Client: The target is a DUF3718 domain-containing protein from Pseudoalteromonas.

Target sequence: MKVLSFMFVLFLCFNADASGTVKTKIKSLWVNDLGADVVYLEPETPFQSVCNSNGSKYFIIHLDRKNMSEVYSMALAAYMSDMEVNVGGKNECSGTNEVLRYMYLKR

Starting nanobody sequence: EVKLVESGGGLVQPGGSLRLSCAASGSISSFLPVGWYRQTPGKQRDLVADILINDDTGYGDSVKGRFTISRDNTKNTVYLQMNSLKPEDTAVYYCYGIDDDNNQYWGQGTQVTVSS

Folding the sequences together gives this model.
Amino acid sequence: MKVLSFMFVLFLCFNADASGTVKTKIKSLWVNDLGADVVYLEPETPFQSVCNSNGSKYFIIHLDRKNMSEVYSMALAAYMSDMEVNVGGKNECSGTNEVLRYMYLKR
Amino acid sequence: EVKLVESGGGLVQPGGSLRLSCAASGSISSFLPVGWYRQTPGKQRDLVADILINDDTGYGDSVKGRFTISRDNTKNTVYLQMNSLKPEDTAVYYCYGIDDDNNQYWGQGTQVTVSS
């Protein structure tokens, strides 16, 4: 059994975790017509991000970037099949939310 | 359990070069990212560079064009070639990796000091 480093942070409020990484089921996906071609991906599992000291709510998928429409398709499939995904960010912020860099599914 | 051990830090003059190595005690071929963060006292760790399981690389803006990350999966080793070093690159450099269960692995760090 292996646990994330955060479980051994006793009396320490240090940010040892990499920004914008989580293994999670997807809680919600949403889009709107109010700007850039983006999808908001809400993980069920809280994650740490440099974009918000209180934790970010979303990963941002920029659909106009290379391969990101494929990532959106992967996210929808994972949502519908109730699968966990590994999601990682670019250490780049869109407001208080982390810009998505990769999504990885593995049984 | 994979353990990460950094080496190659030291004192170097501005404009100089340094190559960091990160030796893993086990396979890193399935790590989703593996790479380097750096930290100055009193600040959060900043992403320097990483390489994804598919070999795509990412760099922090302040090091793009000067640093090159690479790995050798047969040796379970990650490298950071640092060229054109500046005083602001002074920090403790930490090797890190994240496996497909989202477990994070960190080395203990190696000091890099850029000073004339």

Consultant: All structures here are computed models of target and binder, and all outcomes are predictions from them, not measurements.

Client: Numbering sequentially along each chain, the first mutant has isoleucine in place of Leu32 in CDR1 and leucine in place of Gly58 in CDR2. What happens?

Consultant: Leu32 rests against the target's Asn86, Tyr102 and Tyr104, while Gly58 grazes its Arg101. The mutant comes out ahead in the prediction and becomes the running best. Ile32 keeps the same partners, and Leu58 lies against target Lys90 and Arg101, possibly covering their hydrocarbon stems. This pair alone cannot show which mutation matters.

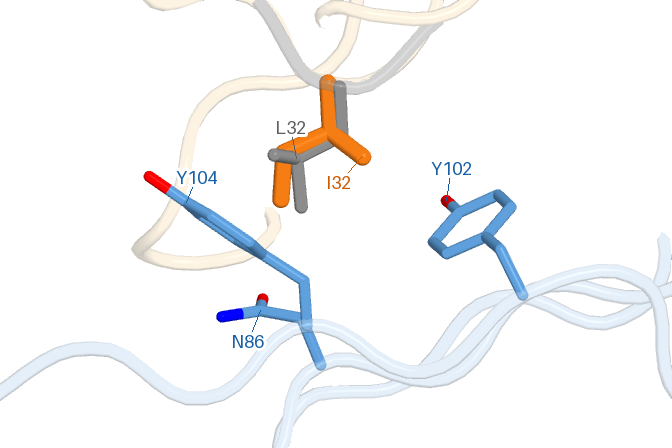
Isoleucine (orange) in place of Leu32 (gray), with target Asn86, Tyr102 and Tyr104 in blue. Each close-up shows one of several predicted models, with close polar atoms joined by dashes; some don't hold up in repeat predictions, and the text doesn't count them.

Client: What about tyrosine in place of Asn102, in CDR3?

Consultant: Asn102 hydrogen-bonds to target Thr21 and touches Val22. The prediction is about level, so asparagine stays. The tyrosine bonds to the backbone of both residues and touches target Lys23, but binder Asp100 loses backbone hydrogen bonds as its neighbors gain contacts. These changes may cancel.

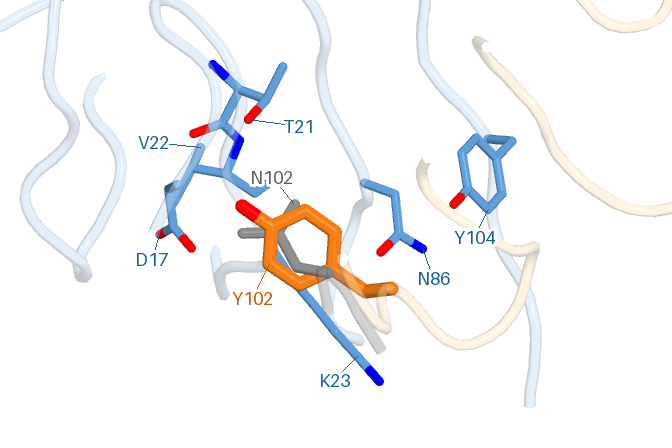
Tyrosine in place of Asn102, with target Thr21, Val22 and Lys23.

Client: And tyrosine in place of Asp50, in CDR2?

Consultant: Asp50 forms a salt bridge with target Arg101. By the model, this mutant is far less likely to bind. It has no reliable pose, but lost charge pairing is a plausible cause, perhaps compounded by the ring's bulk.

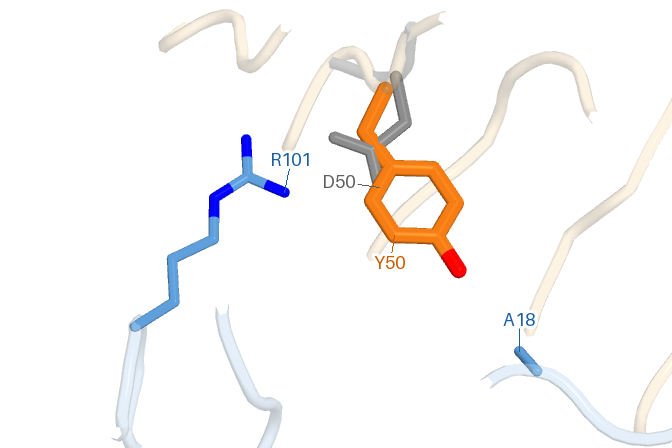
Tyrosine in place of Asp50, overlaid on the earlier pose, with target Ala18 and Arg101.

Client: How does phenylalanine in place of Ile98 fare?

Consultant: This CDR3 isoleucine sits against target Thr21. The mutant roughly ties in the prediction and is not kept. The ring also reaches target Val22, but binder Asn102 shifts from those two residues to target Lys23, so the extra size seems only to redistribute contacts.

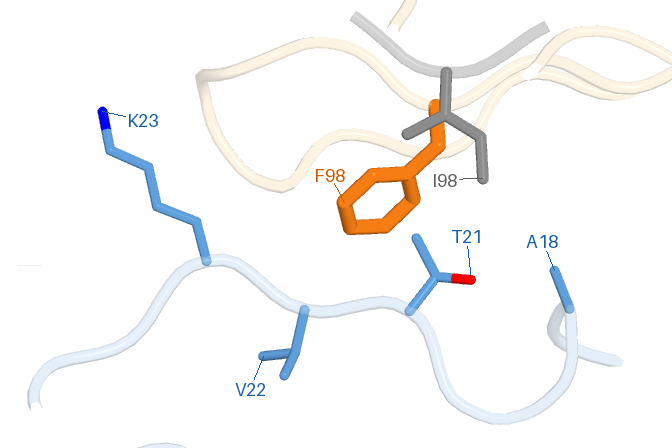
Phenylalanine in place of Ile98, with target Ala18, Thr21, Val22 and Lys23.

Client: Suppose we put leucine in place of Pro33 and glycine in place of Asp50?

Consultant: Pro33, in CDR1, just brushes target Tyr102, and Asp50 pairs with target Arg101. The mutant falls far behind in the prediction and cannot be placed with confidence. Glycine cannot make the salt bridge, which may explain this, though the leucine could contribute too.

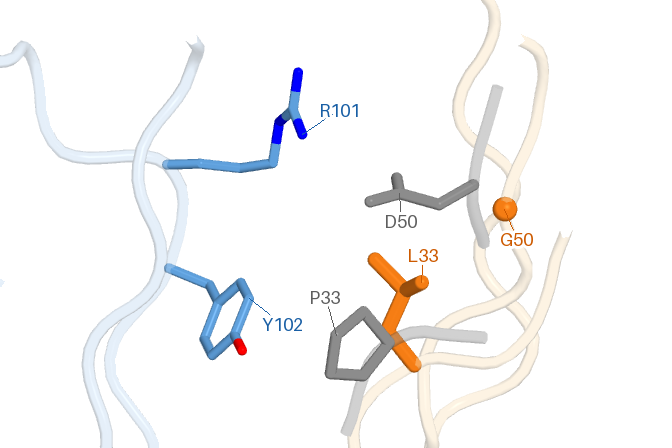
Leucine in place of Pro33 and glycine in place of Asp50, with target Arg101 and Tyr102.

Client: What if leucine returns in place of Ile32?

Consultant: Ile32 contacts target Asn86, Tyr102 and Tyr104. The model finds the mutant about as likely to bind, and Ile32 stays. Leucine meets the same residues, so either hydrophobic shape appears to serve. That points to Leu58 as the source of the first mutant's gain.

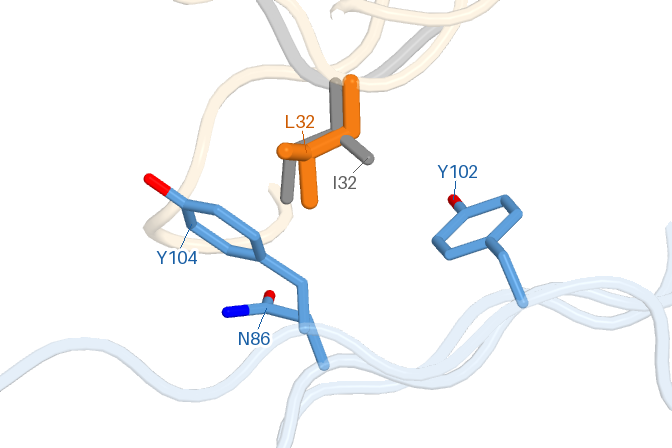
Leucine in place of Ile32, with target Asn86, Tyr102 and Tyr104.

Client: And leucine in place of Ile32 together with threonine in place of Asp50?

Consultant: Ile32 lies on that same patch, and Asp50 bridges to target Arg101. This one comes out far behind in the prediction, without a dependable pose. Since the leucine alone makes little difference, threonine is the likely cause: it is polar but offers arginine no opposite charge.

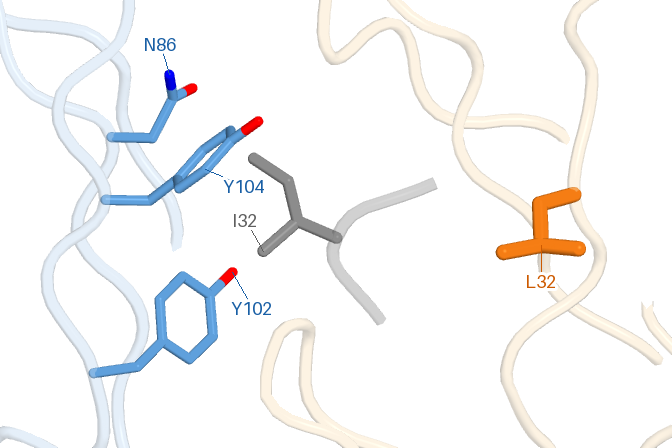
Leucine in place of Ile32, overlaid on the earlier pose, with target Asn86, Tyr102 and Tyr104.

Client: What does glycine in place of Thr57 do?

Consultant: Thr57, in CDR2, has only glancing contact with target Arg101. The prediction hardly moves, so threonine remains. Glycine is equally peripheral. Among several shifts elsewhere, binder Asp56 loses its salt bridge to that arginine, hinting that this bridge is dispensable.

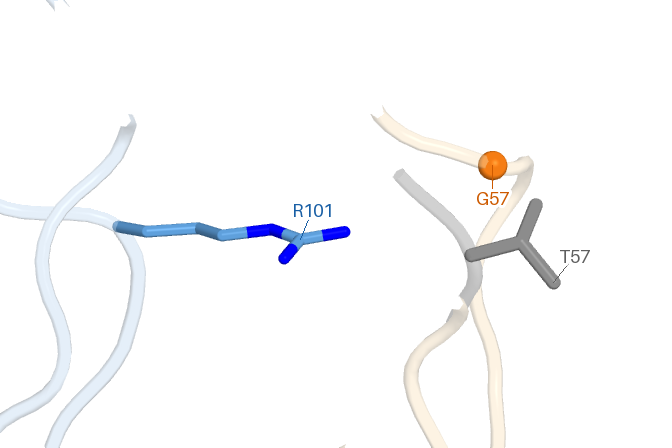
Glycine in place of Thr57, with target Arg101.

Client: How about tyrosine in place of Pro33?

Consultant: The proline only skims target Tyr102. With tyrosine, the nanobody is less likely to bind, by the model. No trustworthy pose shows why; a rigid ring may fit poorly here, or it may disturb CDR1.

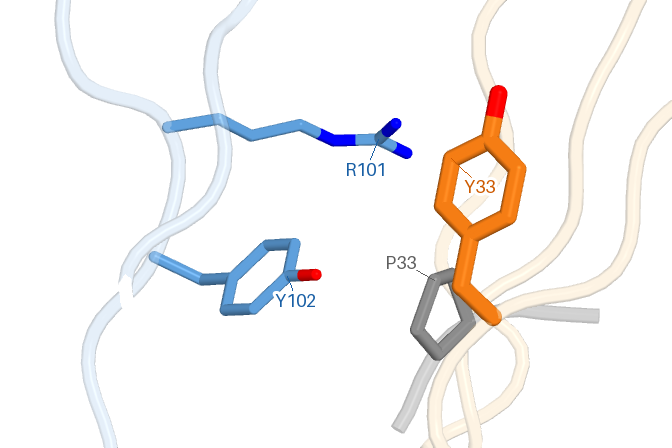
Tyrosine in place of Pro33, with target Arg101 and Tyr102.

Client: And phenylalanine in place of Pro33?

Consultant: It replaces the same light touch on target Tyr102, and the prediction puts it far behind the running best. The placement is again uncertain. Both results suggest that aromatic rings suit this position badly, even with a target tyrosine nearby.

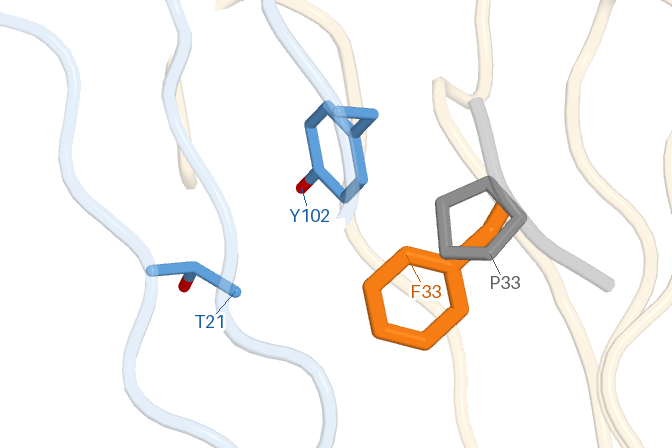
Phenylalanine in place of Pro33, with target Thr21 and Tyr102.

Client: What happens with glutamine in place of Asp56, in CDR2?

Consultant: Asp56 holds target Arg101 through a salt bridge and a backbone hydrogen bond. The mutant comes out about even in the prediction and is not carried forward. Glutamine scarcely reaches the arginine, so those bonds seem to add little while binder Asp50 is present.

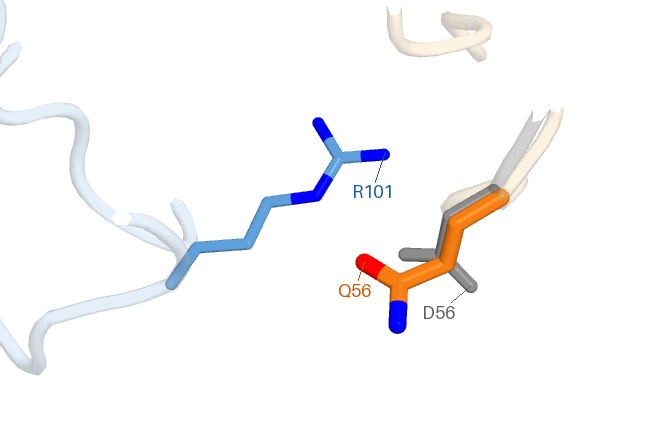
Glutamine in place of Asp56, with target Arg101.

Client: And serine in place of Asp50?

Consultant: Asp50 is the other acid paired with target Arg101. The model makes this mutant far less likely to bind and gives it no settled pose. Small serine fares badly just as large tyrosine does, so the missing carboxylate is a better explanation than crowding.

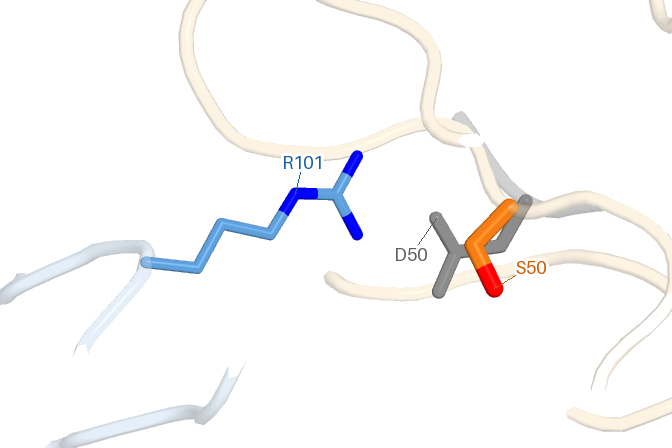
Serine in place of Asp50, overlaid on the earlier pose, with target Arg101.

Client: What about glutamine in place of Leu58 with glutamate in place of Tyr96?

Consultant: Leu58 leans on target Lys90 and Arg101, and Tyr96, in CDR3, on target Ala18. The pair lands far behind in the prediction, with no reliable contacts to read. Both mutations trade packing surface for more polar groups, which may be costly, but their effects cannot be separated.

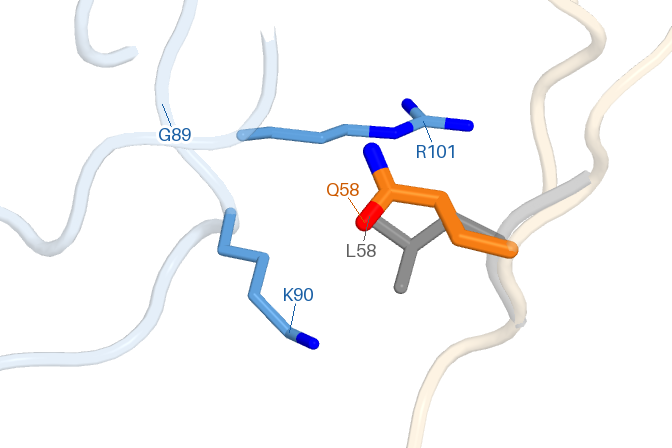
Glutamine in place of Leu58, overlaid on the earlier pose, with target Gly89, Lys90 and Arg101.

Client: And phenylalanine in place of Leu52 with proline in place of Asp56?

Consultant: Leu52, in CDR2, nestles against target Arg101 and Tyr102, and Asp56 bonds to that arginine. Binding is far less likely, by the model, and the pose is unresolved. Since glutamine is tolerated at 56, lost charge alone is an unlikely cause. The ring may crowd the site, or proline may distort the loop.

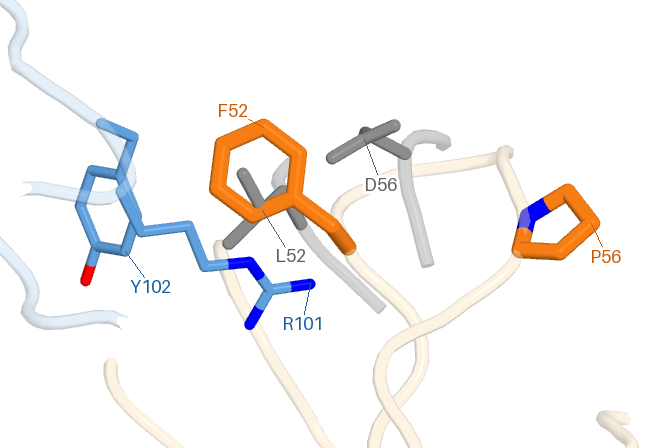
Phenylalanine in place of Leu52 and proline in place of Asp56, with target Arg101 and Tyr102.

Client: How does methionine in place of Gln104 compare?

Consultant: Gln104, in CDR3, touches target Asp17 and Ala18 and hydrogen-bonds to the latter's backbone. The prediction is essentially unchanged, and glutamine stays. Methionine merely grazes target Asn15, and binder Trp106 loses contact with target Ala18, so this edge appears forgiving.

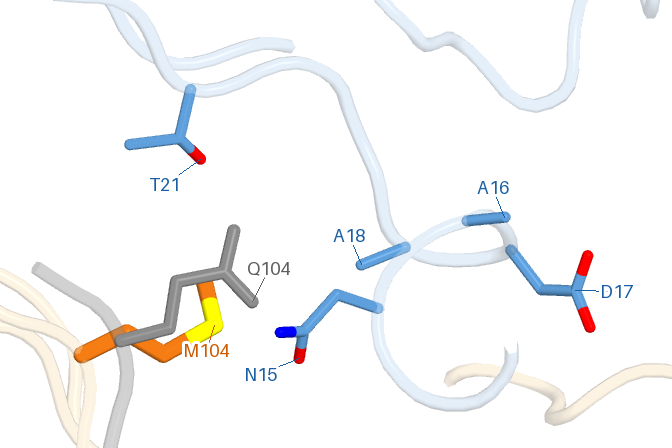
Methionine in place of Gln104, with target Asn15, Asp17 and Ala18.

Client: What about arginine in place of Pro33?

Consultant: Proline still makes just its faint contact with target Tyr102. This mutant comes out ahead in the prediction and is the new running best. Arg33 lies against that tyrosine and hydrogen-bonds to the backbone of target Ser19. Unlike the aromatic rings, its flexible chain can probably bend to reach a polar partner, apparently outweighing the like charge of nearby target Arg101.

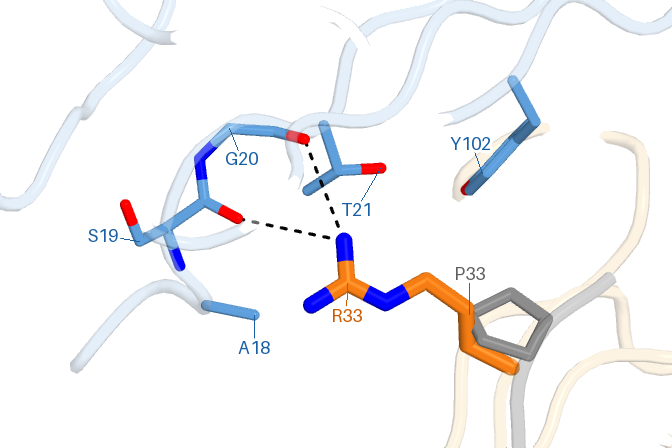
Arginine in place of Pro33, with target Ser19, Thr21 and Tyr102.

Client: With Arg33 present, what does tyrosine in place of Asn102 do?

Consultant: Here Asn102 hydrogen-bonds to target Thr21 and touches Val22 and Lys23. The mutant comes out far ahead in the prediction and becomes the running best. The new ring settles among the target's Thr21, Val22, Lys23, Asn86, Val87 and Tyr102, with hydrogen bonds to the Val87 backbone and that target tyrosine. Binder Arg33 now bonds to target Tyr102 as well. The same mutation is neutral alongside Pro33, so its benefit seems to depend on Arg33, perhaps through a shift that lets the ring seat more fully.

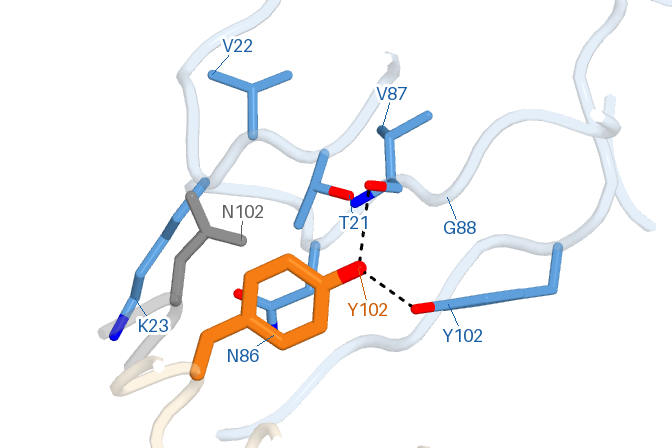
Tyrosine in place of Asn102, with target Thr21, Val22, Lys23, Asn86, Val87 and Tyr102.

Client: And threonine in place of Ile32 with phenylalanine in place of Leu52?

Consultant: Ile32 now rests on target Tyr102 and Tyr104, and Leu52 on target Arg101 and Tyr102. By the model, the mutant is far less likely to bind. Thr32 keeps both partners and adds a hydrogen bond to target Tyr104, while Phe52 loses the arginine. Phe52 is suspect because both mutants carrying it fall far behind, but it never appears alone, and a polar residue at 32 could also hurt.

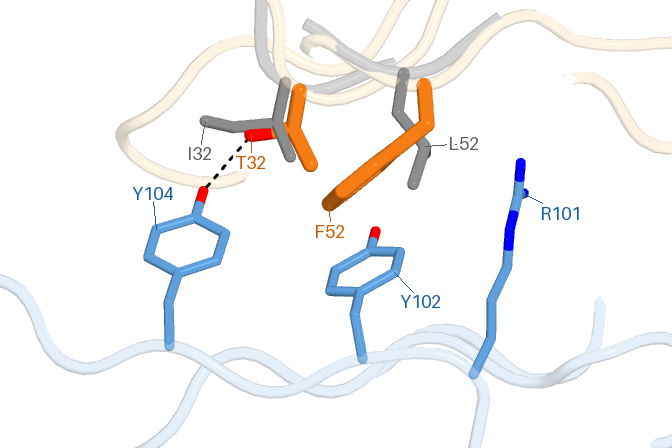
Threonine in place of Ile32 and phenylalanine in place of Leu52, with target Arg101, Tyr102 and Tyr104.

Client: Which design is best overall?

Consultant: The one carrying Ile32, Arg33, Leu58 and Tyr102. It comes out far ahead of the start in the prediction, with moderate confidence in its modeled interface.

Final sequence: EVKLVESGGGLVQPGGSLRLSCAASGSISSFIRVGWYRQTPGKQRDLVADILINDDTLYGDSVKGRFTISRDNTKNTVYLQMNSLKPEDTAVYYCYGIDDDYNQYWGQGTQVTVSS

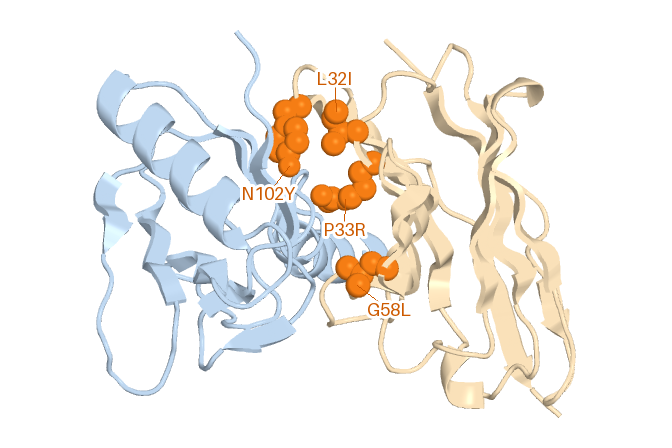
The final complex, with the target pale blue, the binder pale orange and side chains that differ from the start as orange spheres.

Client: So what does this target want from a binder?

Consultant: Around target Arg101, the predictions favor aspartate at binder position 50 for charge pairing, with leucines at 52 and 58 for packing. They favor isoleucine or leucine at 32 against the target's tyrosines. They also favor arginine at 33 combined with tyrosine at 102, whose ring lies on the target's strands and hydrogen-bonds there.

Binder positions 56, 57, 98 and 104 each tolerate the single mutation tried, without predicted gain. The predictions argue against removing the acid at 50 or putting an aromatic ring at 33. On the weaker evidence of paired mutations, they also disfavor Phe52 with Pro56 or Thr32, and Gln58 with Glu96.